Engineer: A tyrosine on the target lies against the binder's middle helix, with a cluster of phenylalanines to one side and a histidine to the other. The target is a cytosolic protein from Flavobacteriia, possibly just one domain of it.

Its sequence is: MFKKFFKTNDSDKEIKNVPALSWKPLQSEAQLEDIKAQSNVRLQIIYKHSSSCGISSMVLRQLEKSLIEFNGRADFYFLDLLSFRSVSNEVASRFQVLHQSPQLILLKNDTVVAHDSHYDLLQLPIEKYL

The starting design, a 78-residue minibinder, is: SEEERRRLEEAILPIMRELYREFREYARREGYEGILSEEEIMFRAYMFLNEYFREELGIKDSEAISRAFERLKDEVNQ

Computed backbone of the complex, before any changes:
Amino acid sequence: MFKKFFKTNDSDKEIKNVPALSWKPLQSEAQLEDIKAQSNVRLQIIYKHSSSCGISSMVLRQLEKSLIEFNGRADFYFLDLLSFRSVSNEVASRFQVLHQSPQLILLKNDTVVAHDSHYDLLQLPIEKYL
Amino acid sequence: SEEERRRLEEAILPIMRELYREFREYARREGYEGILSEEEIMFRAYMFLNEYFREELGIKDSEAISRAFERLKDEVNQ
């Protein structure tokens, strides 16, 4: 049944607002030590993005909408895969998470507590790990 | 394996084309094309297709589903 994928009646916000989500660029391997340390203070969220993939753009827009309520309770890192492939490889190696794109990785207390990719990353229960 | 994933992608795509066509016909018939942008409808189609292949067909390879959908998007945008 297709109907459930067209329900917009509870949120009549068809007017687009500028996203308030404050992304931190993840552009160097040295940042990974800081991110790991900060995961002991609050949830660290790494998003791997490929600008060459149309699915990544669709996922990014929805992810930003879902993350905005967690502003100030987590740190959000944006990794552009086309520009920073070596950083992406180090994320996969250091945190032992098989690379996928788009991918969301959640770190808390020095460990990966959850990760997912593609459409499924939108289903990650962020609130559970706050 | 990558070869197994490509085979799965090839098997998915024809089914995905038919389901997408039905999804778009529903959207048109119910008037959503006058309310939602093409981009918004495309994202909802992705939501539907991802759920269908995973839940109804038991296909858990998200990469194969996403690759098939990307090819579908390219076909539609020609």

How do they fit together?

Analyst: Every structure here is computed, and each effect on binding is a judgment from a model's rating of the interface, not a measurement. The binder has three helices. The first covers target Phe2, Phe5 and Phe6. The second runs from those rings across that tyrosine, Tyr119, to target Met58 and Arg61. The third meets target Ile55 and His118. Each trial alters the baseline, meaning the best design so far.

Engineer: What does M47L do, in the binder's second helix?

Analyst: It comes out behind in the prediction. Met47 lies against target Phe5 and Tyr119, whereas the leucine variant cannot be placed with confidence. A flexible, unbranched chain may fit between those rings more easily. Methionine stays.

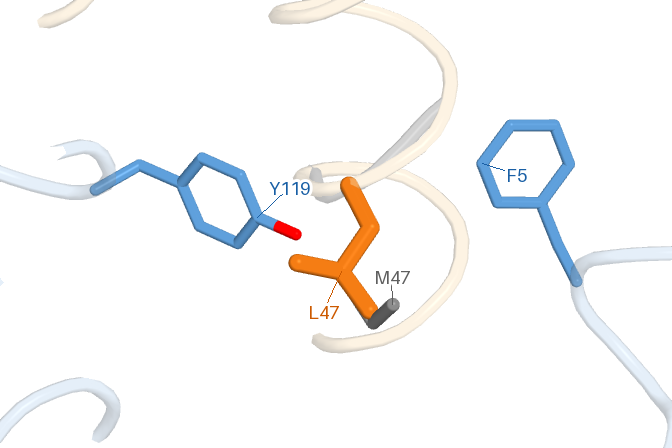
M47L laid onto the earlier design's pose near target Phe5 and Tyr119, with the old side chain gray, the new one orange and target residues blue. Dashes in these pictures mark polar contacts in a single prediction; the text counts only contacts that most of the models share.

Engineer: And Y32L, in the loop after the first helix?

Analyst: The modelled interface holds level. Leucine touches target Phe6 as tyrosine does, so an aliphatic side chain seems sufficient here. Binder Arg44 adds a hydrogen bond to the backbone of target Lys7, and binder Tyr46 reaches target Met58, without net benefit. The baseline keeps Tyr32.

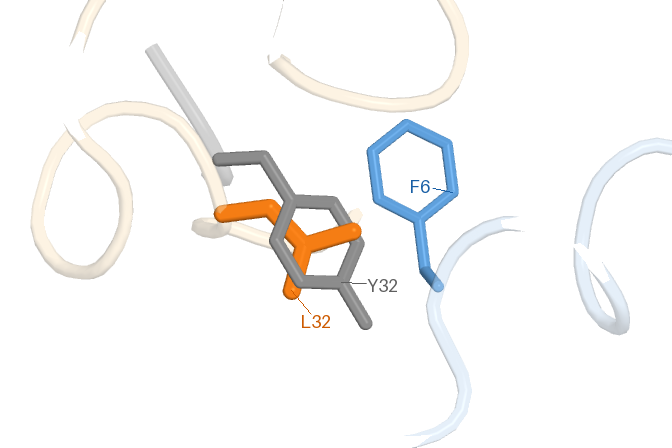
Y32L beside target Phe6.

Engineer: How does F48I fare in the second helix?

Analyst: The modelled interface deteriorates. Phe48 rests on target Phe2 and Phe5, and with isoleucine no reliable arrangement emerges. A shorter, branched side chain probably cannot cover both rings, so Phe48 remains.

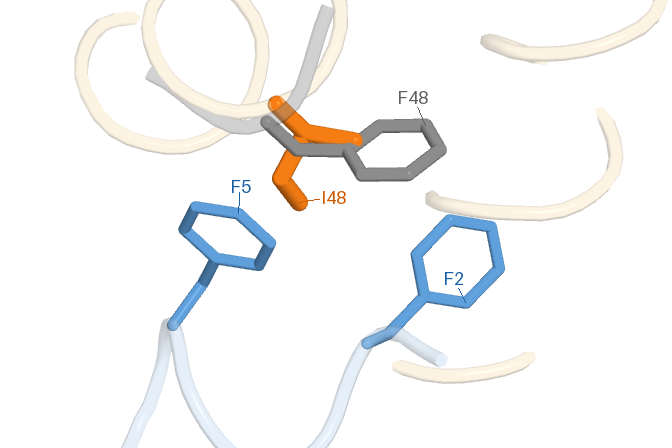
F48I with target Phe2 and Phe5.

Engineer: What about R54H, further along that helix?

Analyst: That variant falls behind in the prediction. Arg54 forms a salt bridge with target Asp120. Histidine is shorter and mostly uncharged at neutral pH, which could explain why the model no longer settles on a pose. The replacement is dropped.

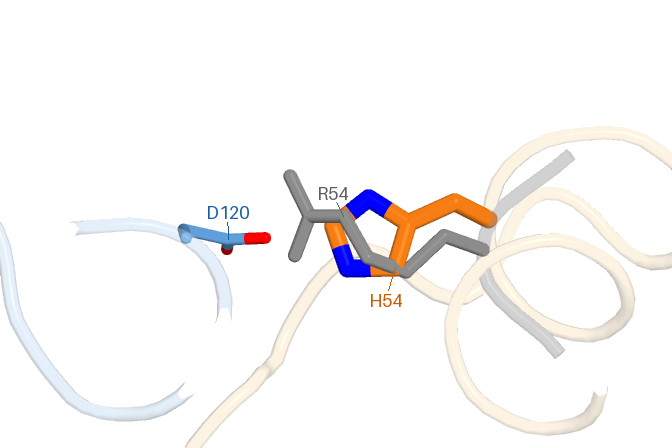
R54H near target Asp120.

Engineer: Suppose the same helix takes R44L.

Analyst: It comes out behind in the prediction. Arg44 lies along target Phe5 and Phe6 and hydrogen-bonds to the Phe5 backbone. Leucine offers a greasy surface but no side-chain donor, a plausible reason its placement is uncertain. Arginine is retained.

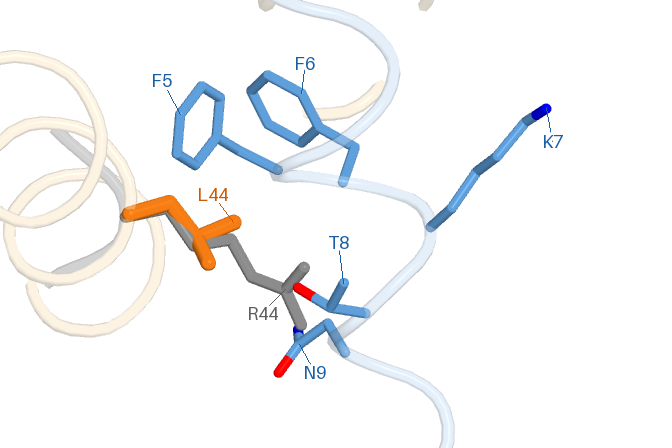
R44L beside the target stretch from Phe5 to Asn9.

Engineer: What happens with F23I/E39R, in the first and second helices?

Analyst: The modelled interface deteriorates, and the pair is discarded. Phe23 contacts target Phe2, Phe5 and Phe6, while Glu39 pairs with target Arg61. The variant has no dependable pose. Losing the ring could hurt, as could facing one arginine with another, and this trial cannot separate them.

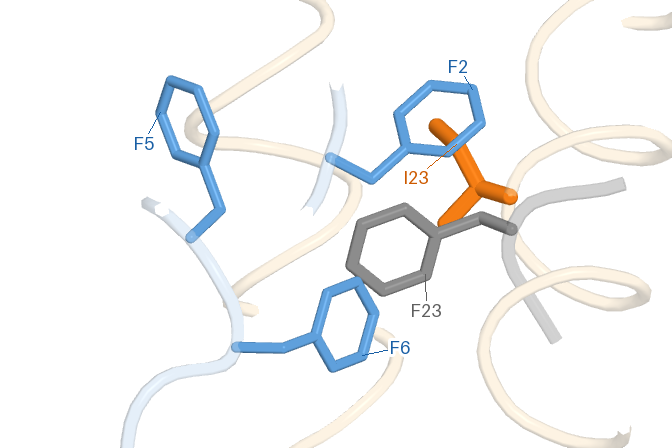
F23I among target Phe2, Phe5 and Phe6.

Engineer: And N50S/S66D, in the second and third helices?

Analyst: This pair comes out far ahead in the prediction and becomes the baseline. Ser50 touches target Tyr119, as asparagine does. Asp66 keeps serine's contact with target His118 and also reaches target Ile55, and a carboxylate may suit a neighboring histidine. Elsewhere, binder Glu51 gains a hydrogen bond to Tyr119, Arg44 bonds to the target's Lys7 backbone and Tyr46 meets target Met58, while binder Glu63 stops packing against His118. This trial alone cannot assign the credit.

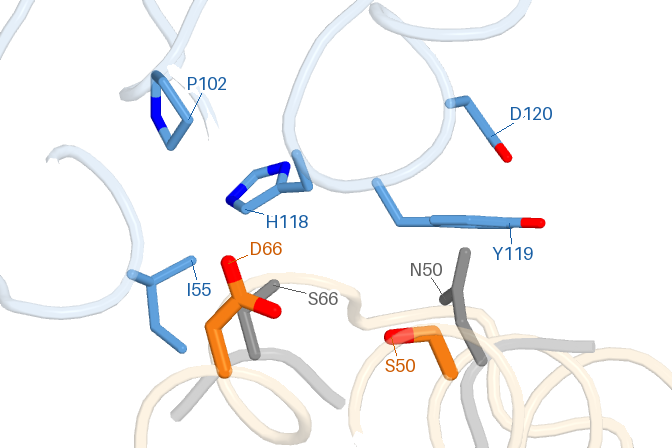
N50S/S66D with target Ile55, His118, Tyr119 and Asp120.

Engineer: Where does Y46I, in the second helix, leave things?

Analyst: Far behind in the prediction. Tyr46 spans target Ile55, Met58 and Tyr119 and hydrogen-bonds to the Tyr119 backbone. Isoleucine has neither the reach nor the hydroxyl, which may be why no trustworthy complex forms in the model. Tyrosine stays.

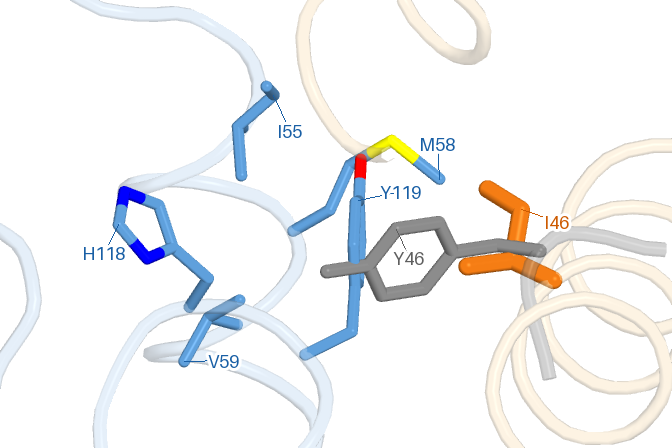
Y46I facing target Ile55, Met58 and Tyr119.

Engineer: What is the result of F48Y/E63I, in the second and third helices?

Analyst: The modelled interface deteriorates sharply, so neither is kept. Phe48 nestles against target Met1, Phe2 and Phe5, and Glu63 hydrogen-bonds to target His118. The variant's position is unresolved. A hydroxyl might be unwelcome in that nonpolar cluster, and isoleucine cannot make the hydrogen bond, but either or both could be responsible.

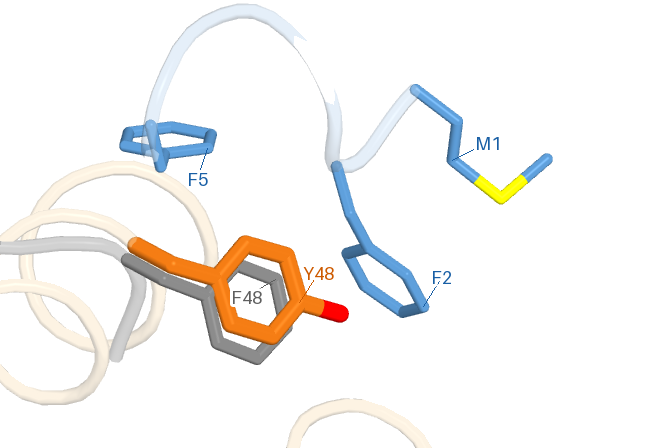
F48Y against target Met1, Phe2 and Phe5.

Engineer: How about Y26E in the first helix?

Analyst: It comes out about even in the prediction. Tyrosine touches target Phe2, Lys3 and Phe6, and glutamate keeps the phenylalanine contacts. Binder Leu36 and Arg44 slip off Phe6, with Leu36 moving to target Thr8. The ring at position 26 appears dispensable, but the baseline is unchanged.

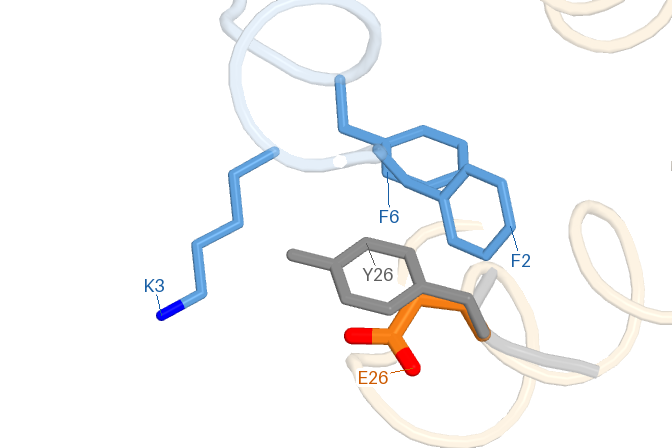
Y26E near target Phe2, Lys3 and Phe6.

Engineer: What does the model make of M47I, in the second helix?

Analyst: The modelled interface deteriorates, and Met47 stays. Isoleucine still touches target Phe5 and Tyr119. Binder Met42 gains contact with target Met58, while Arg44 loses its bond to the target's Lys7 backbone. These shifts do not clearly explain the result, but with leucine also behind, branching looks unfavorable here.

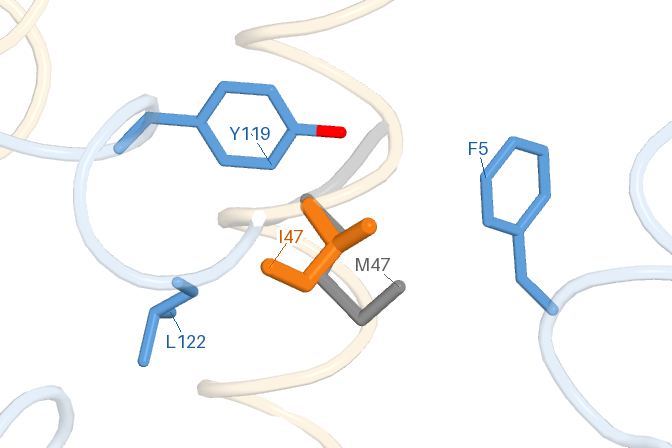
M47I with target Phe5, Tyr119 and Leu122.

Engineer: And R54W, in that same helix?

Analyst: It lands far behind in the prediction and is set aside. Arginine's salt bridge to target Asp120 gives way to a bulky neutral ring, and the model cannot dock the variant convincingly. As with histidine, the missing charge is a likely cause.

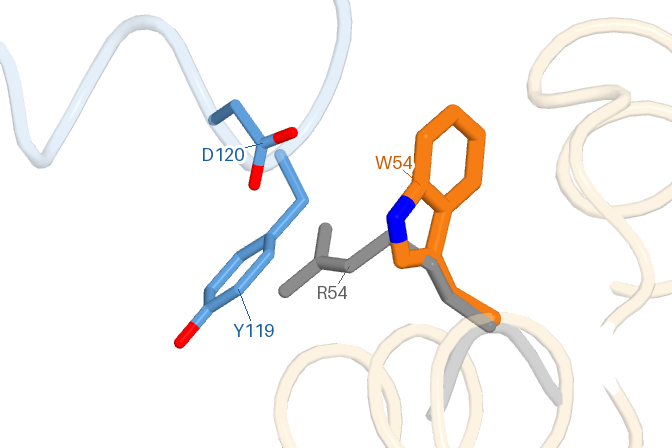
R54W laid onto the earlier design's pose near target Tyr119 and Asp120.

Engineer: What about R54K?

Analyst: Lysine comes out ahead in the prediction and joins the baseline. It preserves the salt bridge with target Asp120, supporting the idea that this position needs a positive charge on a long chain. The contacts do not show why it beats arginine, especially as binder Arg44 loses a salt bridge with target Asp12.

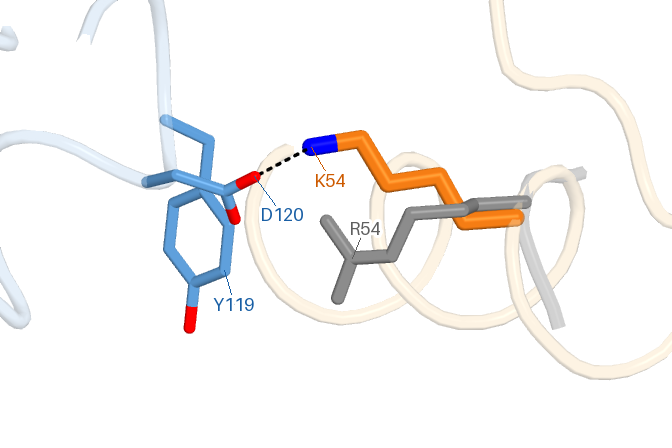
R54K beside target Tyr119 and Asp120.

Engineer: How does F43M/Y46E do, with both in the second helix?

Analyst: The modelled interface deteriorates severely. Phe43 covers target Met58, Gln62 and Leu122, next to Tyr46 on target Ile55, Met58 and Tyr119. Without these rings, no credible pose appears. The earlier Y46I result suggests that losing tyrosine could suffice, so the effect of F43M is unknown. Both rings stay.

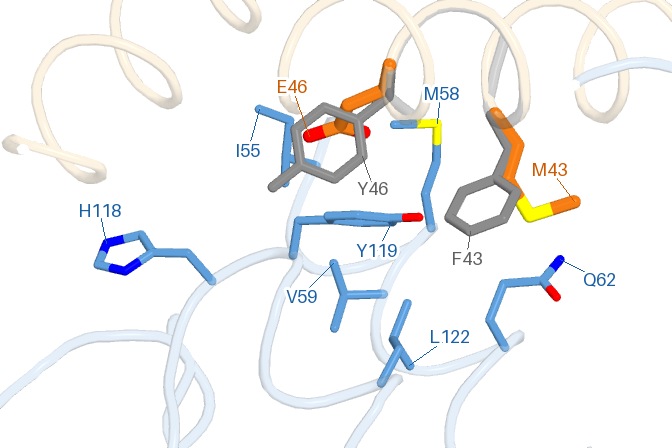
F43M/Y46E laid onto the earlier design's pose near target Ile55, Met58, Gln62, Tyr119 and Leu122.

Engineer: And E63N, in the third helix?

Analyst: In the prediction it comes out far behind. Glu63 hydrogen-bonds to target His118, whereas asparagine only grazes target Gln100, Ser101 and His118. Binder Glu51 also loses its hold on target Tyr119, though binder Tyr52 picks up target Met1. Glutamate's length, charge or both seem to matter, and it remains.

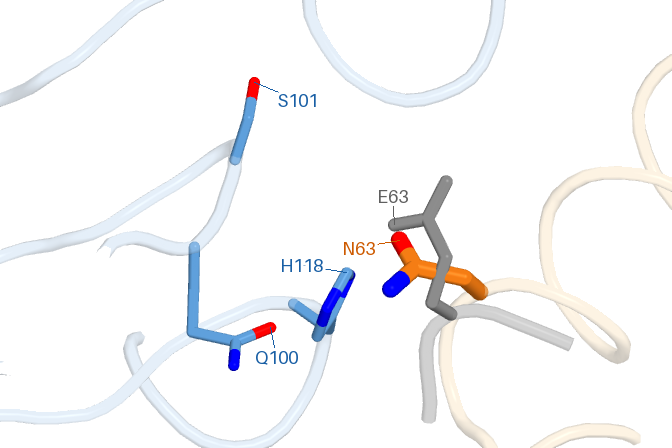
E63N near target Gln100, Ser101 and His118.

Engineer: What does S50N do, restoring the original residue in the second helix?

Analyst: The modelled interface improves, and Asn50 returns to the baseline. Both side chains touch target Tyr119. Binder Arg44 regains its salt bridge with target Asp12 but leaves target Phe6, and binder Glu51 no longer lies against Tyr119, so the contacts give no simple explanation. The result does suggest that S66D drove the earlier paired gain, although this comparison has Lys54 present.

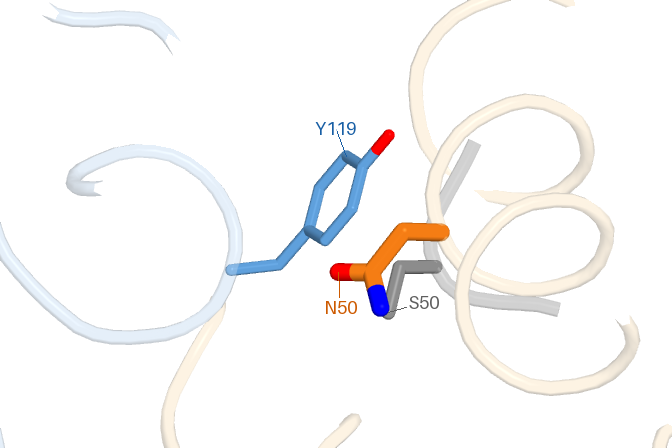
S50N against target Tyr119.

Engineer: What comes of E51M/E70Q, in the second and third helices?

Analyst: The modelled interface is essentially unchanged, and the pair is not adopted. Met51 keeps glutamate's contact with target Phe5 but gives up the salt bridge to target Lys4. Gln70 hydrogen-bonds to the backbone of target Gly54, as Glu70 does, and adds that of Ile55. Neither charge seems essential, though a loss and a gain could be cancelling.

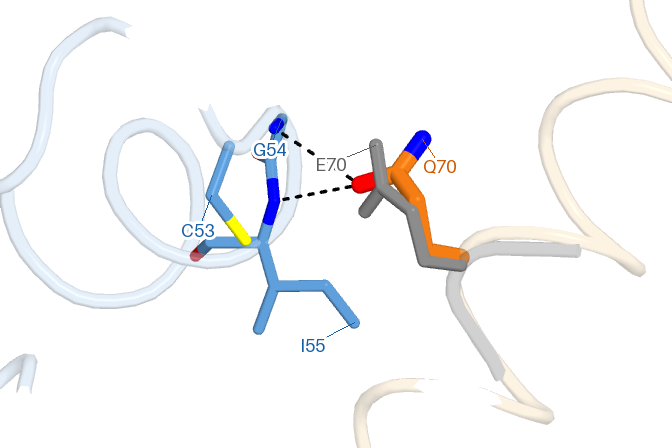
E70Q beside target Cys53, Gly54 and Ile55.

Engineer: How does Y26E fare on the present baseline?

Analyst: Again it draws level in the prediction. Glutamate retains target Phe2 and Phe6 and lets go of Lys3. Binder Leu36 loses Phe6, while Arg44 gains a hydrogen bond to that residue's backbone. The position looks tolerant in both backgrounds, and Tyr26 stays.

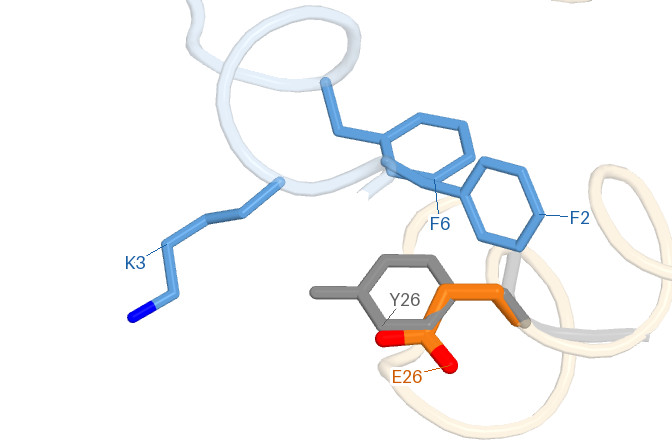
Y26E with target Phe2, Lys3 and Phe6.

Engineer: And Y52E/F69Y, in the second and third helices?

Analyst: The pair comes out far behind in the prediction and is not carried forward. Glu52 trades tyrosine's contact with target Met1 for a salt bridge to Lys4 and contact with Phe5. Tyr69 keeps target Ile55 but loses the Met58 contact that phenylalanine makes. Binder Glu40 takes over target Arg61 from Glu39, binder Phe43 leaves target Leu122, and Arg44 loses its bond to the target's Lys7 backbone. New contacts evidently need not offset disturbed packing, though neither replacement can be singled out.

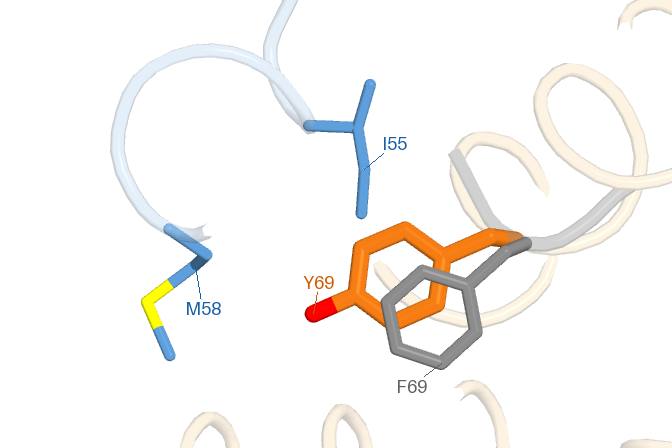
F69Y near target Ile55 and Met58.

Engineer: Which design is best overall?

Analyst: The one carrying R54K/S66D. It comes out far ahead of the start in the prediction, with a confidently modelled interface.

Its sequence is: SEEERRRLEEAILPIMRELYREFREYARREGYEGILSEEEIMFRAYMFLNEYFKEELGIKDSEAIDRAFERLKDEVNQ

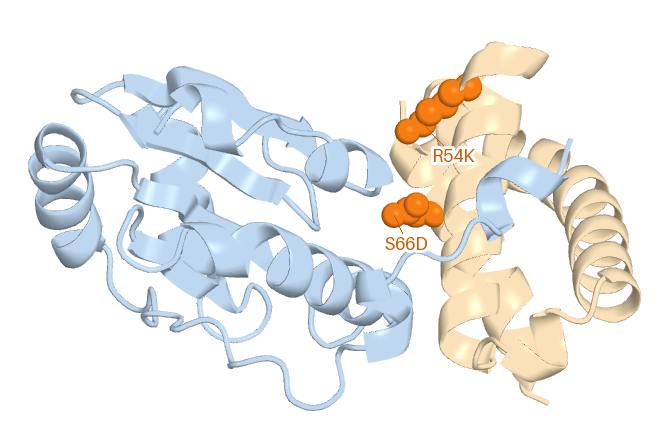
The final complex, with the target pale blue, the binder pale orange and side chains that differ from the start as orange spheres.

Engineer: So what does this target want from a binder?

Analyst: The predictions favor a nonpolar core with well-placed polar partners around it. On the binder, that means Tyr46 across target Ile55, Met58 and Tyr119, unbranched Met47 between target Phe5 and Tyr119, and Phe48 against the target's N-terminal rings. Binder Phe23, Phe43 and Phe69 extend that packing, although their replacements appear only in pairs.

Among polar positions, they favor Arg44 to bond with the target backbone, a positive residue at 54 for target Asp120, preferably lysine, and Glu63 with, by inference, Asp66 beside target His118. Asparagine is preferred to serine at 50. Binder positions 26 and 32 accept some change, as do 51 and 70 together.

The things to avoid, on these predictions, are branched aliphatic side chains at 44, 46, 47 and 48, neutral rings at 54, and a shorter, uncharged residue at 63.